Client: What is the target, and where does the binder sit?

Consultant: It is a Bet v I/Major latex protein domain-containing protein from Malvaceae. The starting binder pairs a strand with the target's N-terminal strand, sets a loop against a helix, and lays its own first helix across the sheet. Every structure and binding outcome here comes from prediction rather than experiment.

Client: The target sequence is: MSILTGKLEGELEVSASAEKFYEVVCNKPTLLSTVVCPDLIPACDLLDGQWGILGSITQWTYVLGGEAKVAKMILESADSTNNSVTYRVLEGDLMLQFSLFSAKFTITPKEVGSLVSLTLDYIKLGLGVDPPQAMLELAIQVFKLLDAYLINQA

The starting minibinder, our initial lead, is: HRLEYELPSLFPGVRLRVIEDDDADSDLVEAHREKWRRFLEDLYRRHAAAGDAEGAANIAAILAEV

Predicted complex (target, then binder):
């Protein structure tokens, strides 16, 4: 019996507005690598298309366990009305463990601050592959650091 | 078969939930594939209408592998 298809979900309460999170992660992700968290996201490069435009392809360099890793991703969805973004992995280190991997985040306004909802959808290459907890925790840490940056910009 | 459980998080107040389901494997896979296909077809048409032949070709190549 095989359970290869799954999702891993997490939520994080943050202080900055949903629109500010969306603007960075969708339209200006290089801010993550140049200002917000270069130790976690050393690089984000545009390979095809335009920043924030559907179907654009970006290459992300990220750090797990002290090692730099790479993912080439396509902007699969970008909904500025609902502040929702999905990146689908096309190539990179994740494809050594997964045949399908996508990351979706949605930032929902609250009376005070916002709620970040993170979903990793995956298909494992084999039964020995664990859910991608390290990737989700990296994303949570990036959002926490982005929140701190956005609050202090004022 | 379906497994749903929580994982311990490094971050206080954060709950991590895993959902894995082999009965949903075909349905979930097909749903993602269908959504992916529709996304690519739409994006292809938008790039073609804008005269972005290179962008349209990239999208078509991705779509062909769906």
């Amino acid at each position: 019996m095989s359970i290869l298809t799954g999702k891993l979900e997490g939520e994080l309460e943050v202080s900055a507005s949903a629109e500010k999170f969306y603007e960075v992660v969708c339209n200006k992700p290089t801010l993550l690598s140049t200002v917000v968290c270069p130790d976690l996201i050393p690089a984000c490069d545009l390979l095809d298309g335009q920043w924030g435009i559907l179907g654009s392809i970006t290459q992300w360099t990220y750090v797990l366990g002290g090692e730099a890793k790479v993912a080439k991703m396509i902007l699969e969805s970008a909904d500025s009305t609902n502040n929702s973004v999905t990146y689908r992995v096309l190539e990179g280190d994740l494809m050594l463990q997964f045949s399908l991997f996508s990351a979706k985040f949605t930032i929902t306004p609250k009376e005070v601050g916002s709620l970040v909802s993170l979903t990793l959808d995956y298909i494992k290459l084999g039964l020995g592959v664990d859910p991608p907890q390290a990737m989700l925790e990296l994303a949570i840490q990036v959002f926490k650091l982005l929140d701190a940056y956005l609050i202090n910009q004022a | 078969h379906r497994l749903e459980y929580e994982l311990p998080s490094l971050f206080p107040g954060v709950r991590l939930r895993v959902i894995e389901d082999d009965d949903a494997d075909s349905d979930l896979v097909e749903a993602h594939r269908e959504k992916w296909r529709r996304f690519l077809e739409d994006l292809y048409r938008r790039h073609a209408a804008a005269g972005d032949a290179e962008g349209a070709a990239n999208i078509a190549a991705i779509l062909a592998e769906v």

Binder L7 rests on target Q133, and L10 on target E137. Are L7S and L10A together predicted to weaken binding?

Consultant: No, predicted binding is about unchanged. S7 hydrogen-bonds to Q133, while A10 loses the packing but keeps a backbone hydrogen bond to E137. Neither leucine seems essential. The starting design remains the current lead.

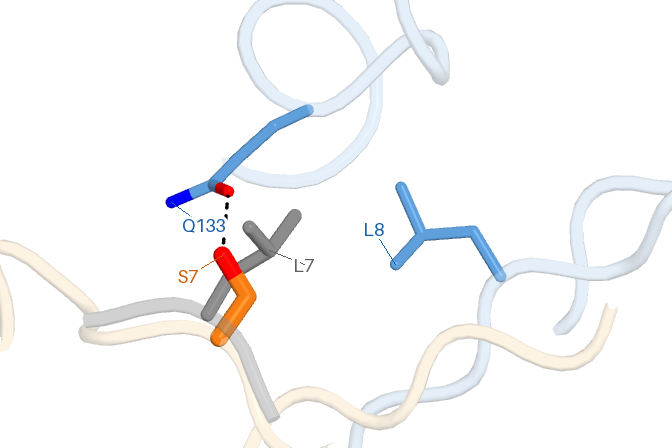
L7S beside target L8 and Q133, with the old side chain gray, the new one orange and target residues blue. Throughout, dashed lines are the polar contacts of just the one model drawn; the discussion ignores those that don't recur across predictions.

Client: How does L7V with A24S compare with the current lead? L7 contacts target Q133, while A24 has no steady partner.

Consultant: It outperforms it in predicted affinity and becomes the current lead. V7 still meets Q133, S24 settles against target T5, and binder S9 gains a hydrogen bond to target E137. Either mutation could be responsible.

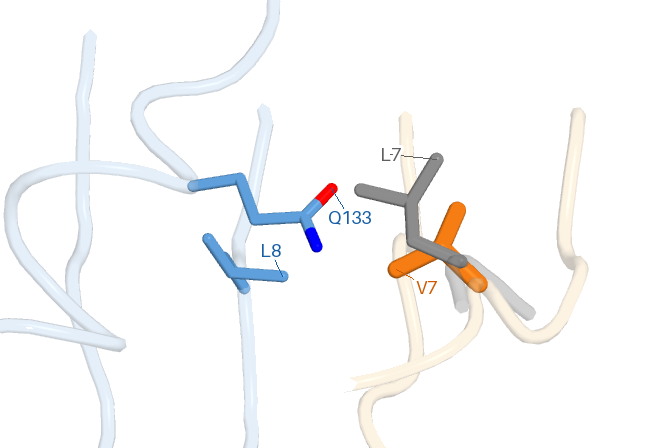
L7V beside target L8 and Q133.

Client: Binder L43 only grazes target D48, I57 and I74, and E65 makes no lasting contact. What is expected from L43I with E65K?

Consultant: Improvement, so both carry forward. I43 packs against target L54 and G55, K65 approaches target E91, and binder W36 and I62 now reach target L90. Better helix seating and a more suitable charge may both contribute.

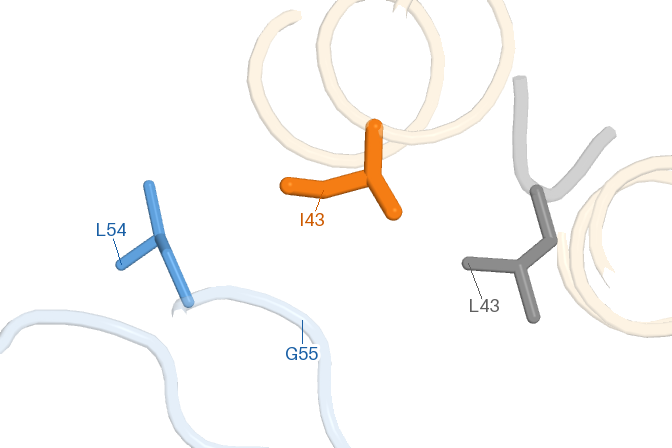
L43I beside target L54 and G55, with the old binder overlaid on the new pose.

Client: Binder F11 lies on target I140, Q141 and K144, and R17 pairs backbones with target E9. How do F11M and R17K affect the predicted favourability of binding?

Consultant: It goes down. M11 keeps those partners and adds target E137, and K17 adds a salt bridge to E9, but binder L10 loses its hold on E137. That disturbance of the loop may outweigh the gains.

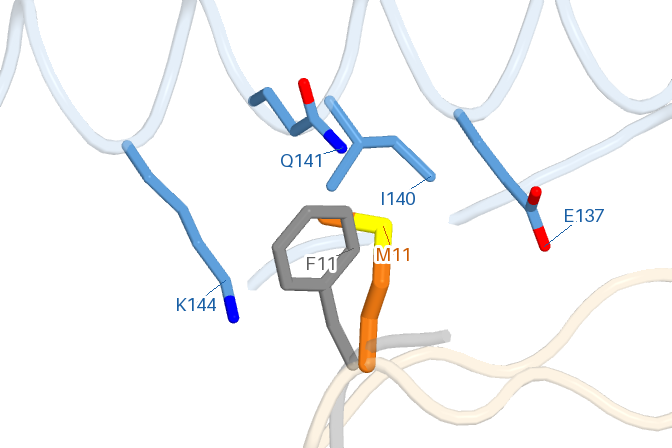
F11M beside target E137, I140, Q141 and K144.

Client: Binder V7 sits against target Q133. Does V7Y weaken predicted binding?

Consultant: Yes, greatly. Y7 still touches Q133, so the contacts offer no clear explanation. Serine, valine and leucine have all been accommodated here, so the ring may simply be too bulky.

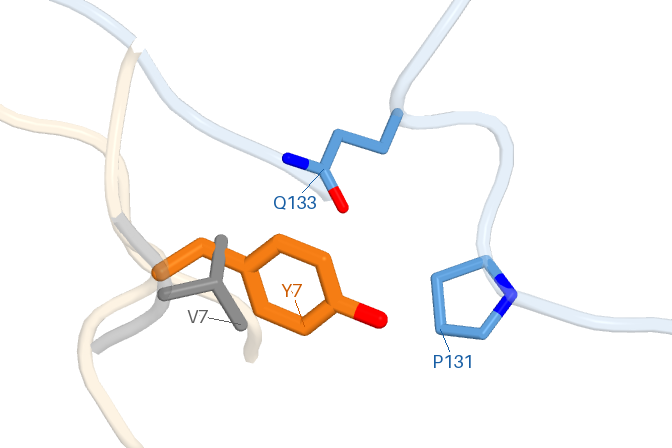
V7Y beside target P131 and Q133.

Client: Binder S26, in the first helix, has no steady target contact. Where does S26E stand against the current lead?

Consultant: Ahead in predicted affinity, making it the current lead. E26 packs against target I3. Glutamate's methylene groups can cover a hydrophobic neighbour while its charge stays in water, which may help secure the target's N-terminal end.

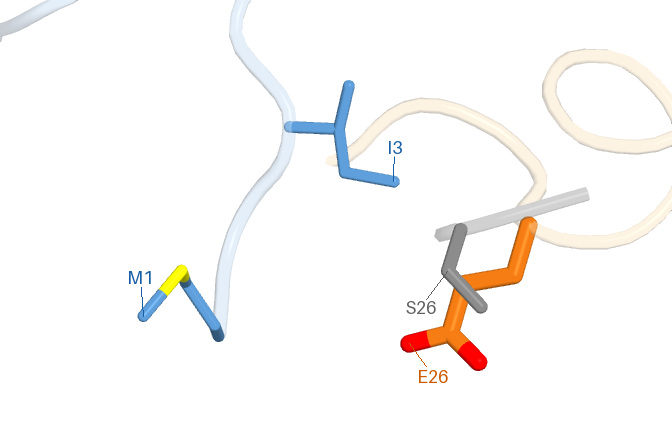
S26E beside target M1 and I3.

Client: Binder L16 contacts target Q133 and L136, and F39 contacts target L54, I74 and E76. What is the forecast for L16A with F39Y?

Consultant: Decline, and a steep one. A16 barely reaches L136. Y39 hydrogen-bonds to the backbone of E76 but leaves L54 and I74. Both mutations give up hydrophobic packing, which one new hydrogen bond probably cannot repay.

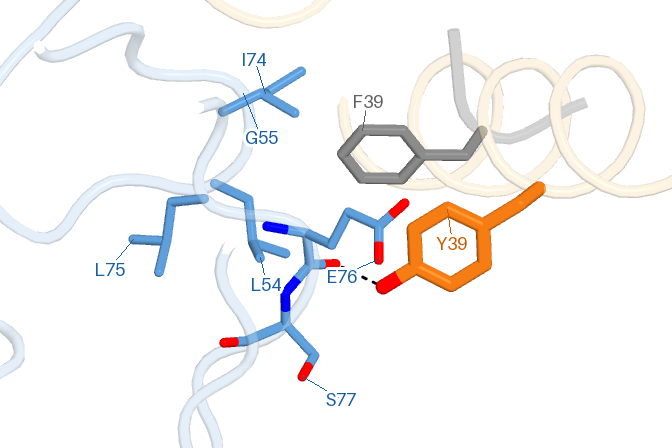
F39Y beside target L54, G55, I74, L75, E76 and S77.

Client: Binder D22 brushes target S2, I3 and L4, while I43 rests on target L54 and G55. What do D22E and I43L do to the computed favourability of binding?

Consultant: It falls sharply. E22 gains packing on L4, but L43 keeps only G55, and binder F39 loses target I74. Isoleucine's shape may seat the helix better, though D22E could share the blame.

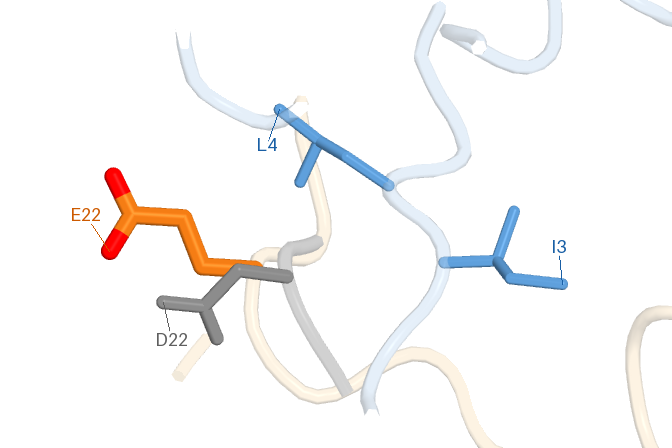
D22E beside target I3 and L4.

Client: In the current lead, K65 forms a salt bridge with target E91. Is K65Y expected to bind more weakly?

Consultant: Yes, much more weakly. Y65 finds no steady partner. An uncharged ring cannot replace the ion pair, which probably anchors the binder's second helix.

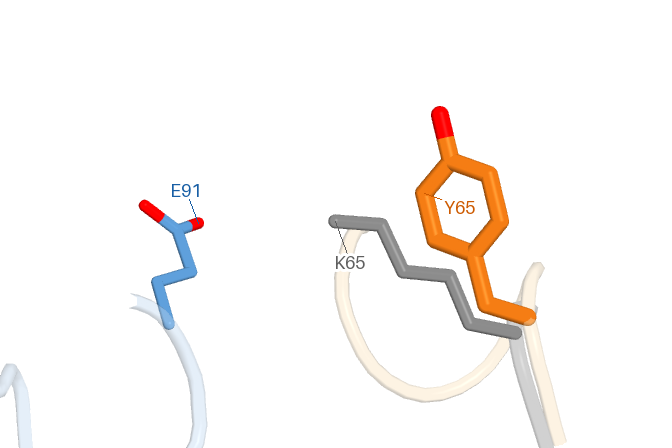
K65Y beside target E91.

Client: Binder I19 both pairs backbones with target K7 and packs against it. How does I19V compare?

Consultant: It falls short of the current lead in predicted affinity. V19 preserves the backbone hydrogen bonding but loses the packing. Being one carbon smaller, it presumably covers less of lysine's nonpolar stem.

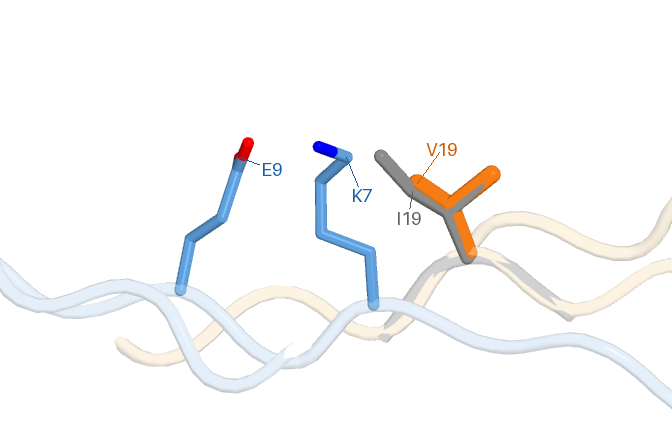
I19V beside target K7 and E9.

Client: Binder E26 leans on target I3. Can you give the predicted effect of E26D?

Consultant: Decline, by a wide margin. D26 hardly touches I3, and binder S24 loses a hydrogen bond to that residue's backbone. The charge is the same, so the missing methylene likely matters.

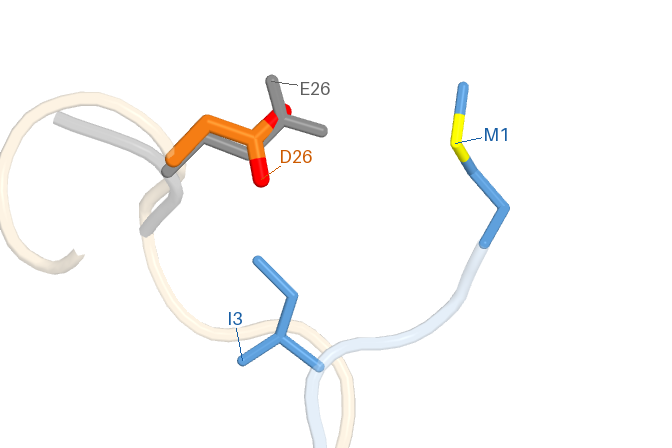
E26D beside target M1 and I3.

Client: Binder H1 now has no steady partner, and F11 covers target I140, Q141 and K144. How does modelled binding favourability respond to H1Q with F11N?

Consultant: It is essentially unaffected, and the current lead stays. Q1 is also unengaged. N11 retains I140 and K144 and hydrogen-bonds to target E137, perhaps offsetting the lost ring on this partly polar helix face.

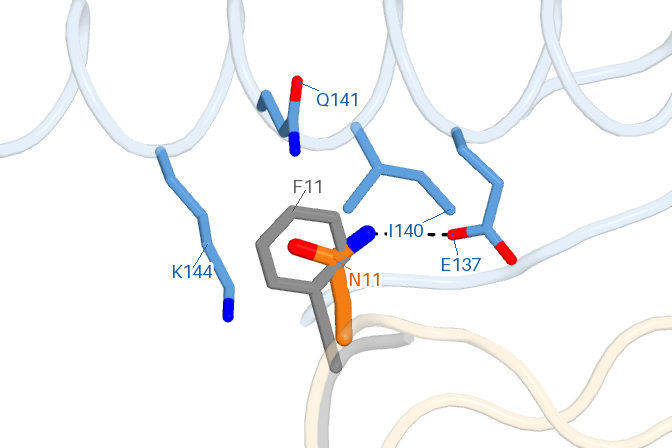
F11N beside target E137, I140, Q141 and K144.

Client: Returning to binder E26 and its contact with target I3, does E26M weaken predicted binding?

Consultant: Yes, severely. M26 makes no steady contact, and binder S24 loses its hydrogen bonds and packing with I3. Length and hydrophobicity alone appear insufficient; glutamate's reach and charged tip may be needed together.

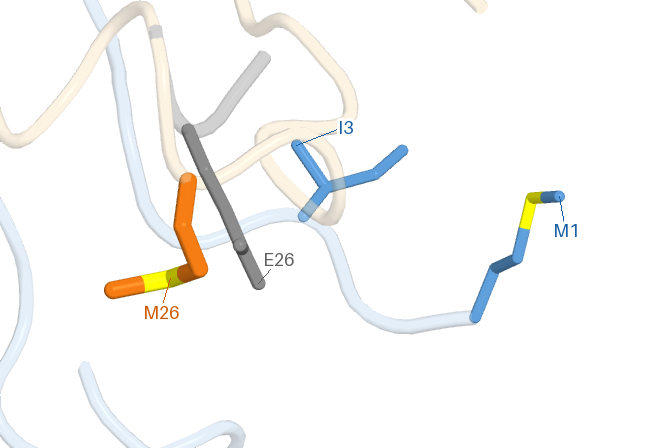
E26M beside target M1 and I3.

Client: How does K65L compare with the current lead, where the lysine pairs with target E91?

Consultant: Its predicted affinity is far lower. L65 has no lasting contact, and binder S24 also lets go of target I3. Two different uncharged replacements now point to the value of the salt bridge.

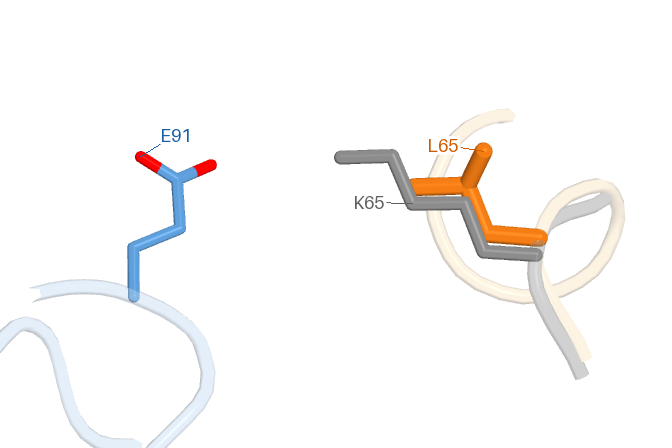
K65L beside target E91.

Client: Binder S24 packs against and hydrogen-bonds to target I3 and T5. What change in binding is predicted for S24A?

Consultant: None, or nearly so, and the current lead keeps serine. A24 loses the hydroxyl's hydrogen bonds but retains backbone pairing with I3 and packing on both residues. Those seem to be the contacts that count.

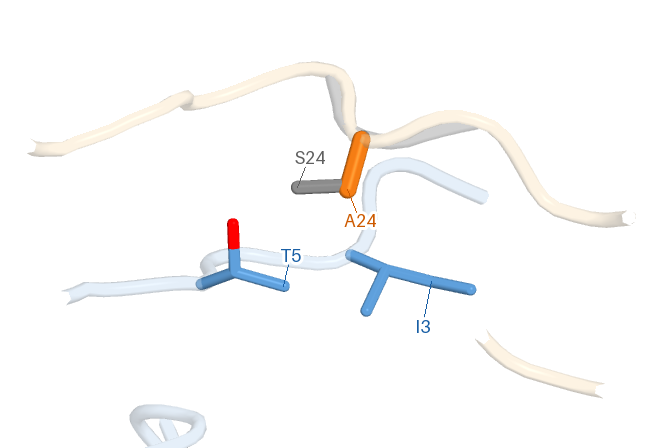
S24A beside target I3 and T5.

Client: Binder Y5 skims target P131, and E26 rests on target I3. What happens to predicted binding favourability with Y5S and E26D?

Consultant: It drops a long way. Neither new residue holds a target contact, and binder S24 detaches from I3. E26D alone already causes a large predicted loss, so this says little about Y5S.

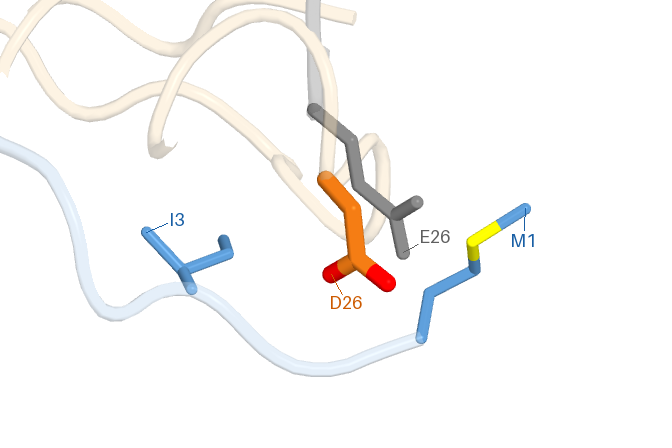
E26D beside target M1 and I3.

Client: Binder L10 contacts target E137. E20 packs on target G6 and Y122, hydrogen-bonds to Y122 and forms a salt bridge with target K124. Would L10I with E20K be a weaker binder in the model?

Consultant: Yes, far weaker. I10 preserves its contacts, but K20 abandons those partners and merely grazes target M1, S2 and I3. Binder D21 also loses its pairing with target T5. Charge reversal beside K124 is the likelier cause, though it is not isolated.

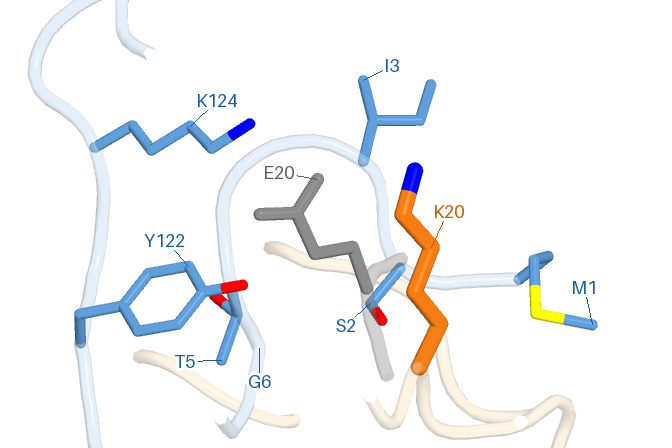
E20K beside target M1, S2, I3, T5, G6, Y122 and K124.

Client: Binder V18 touches target P131, and D21 pairs backbones with target T5. How does the V18I and D21L mutant measure up?

Consultant: It is predicted to trail the current lead badly. I18 adds target L8 and L21 packs on T5, yet binder E20, between them, loses its packing on target G6 and Y122. The added bulk may shift the strand.

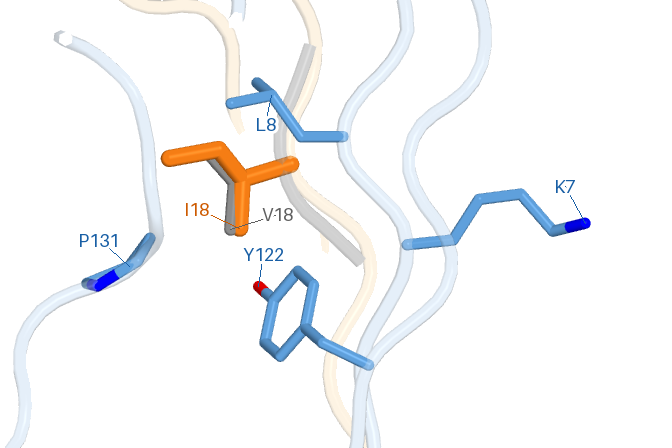
V18I beside target K7, L8, Y122 and P131.

Client: With binder D21 paired to target T5, and R46 just reaching target L54, what verdict describes the prediction for D21V with R46I?

Consultant: Decline, a large one. V21 keeps the pairing, I46 has no steady contact, and binder S24 loses hydrogen bonds to target I3 and T5. Aspartate may help shape the loop that follows it, but R46I could also be responsible.

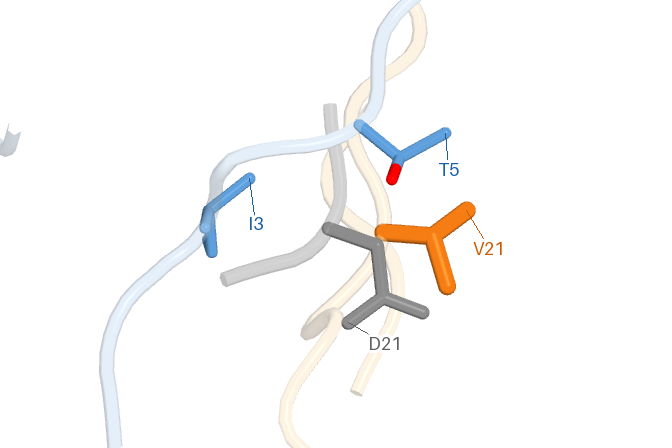
D21V beside target I3 and T5.

Client: Which design comes out best overall?

Consultant: The one carrying L7V, A24S, S26E, L43I and E65K, with much better predicted binding than the start and a confidently modelled interface.

Its sequence is: HRLEYEVPSLFPGVRLRVIEDDDSDEDLVEAHREKWRRFLEDIYRRHAAAGDAEGAANIAAILAKV

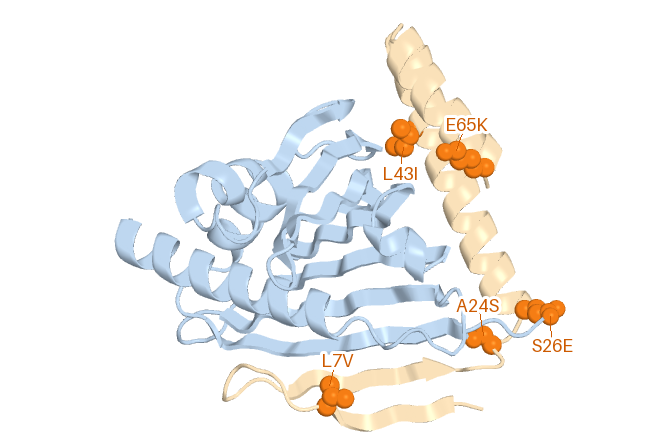
The final complex, with the target pale blue, the binder pale orange and side chains that differ from the start as orange spheres.

Client: What does this target want from a binder?

Consultant: The predictions favor a strand whose backbone pairs with target T5, K7 and E9, with isoleucine at binder position 19 covering K7 and glutamate at 20 meeting target Y122 and K124. They favor a small residue at 24 and glutamate at 26 against target I3, and lysine at 65 opposite target E91. Hydrophobic packing comes from binder L16 on target L136, and from W36, F39 and I43 across target L54, I74 and L90. Binder positions 10 and 11 look more forgiving.

They disfavor a bulky ring at binder position 7, valine at 19, aspartate or methionine at 26, and uncharged replacements at 65. Less certainly, because those mutations come in pairs, they argue against alanine at 16, lysine at 20, hydrophobic residues at 21 and tyrosine at 39.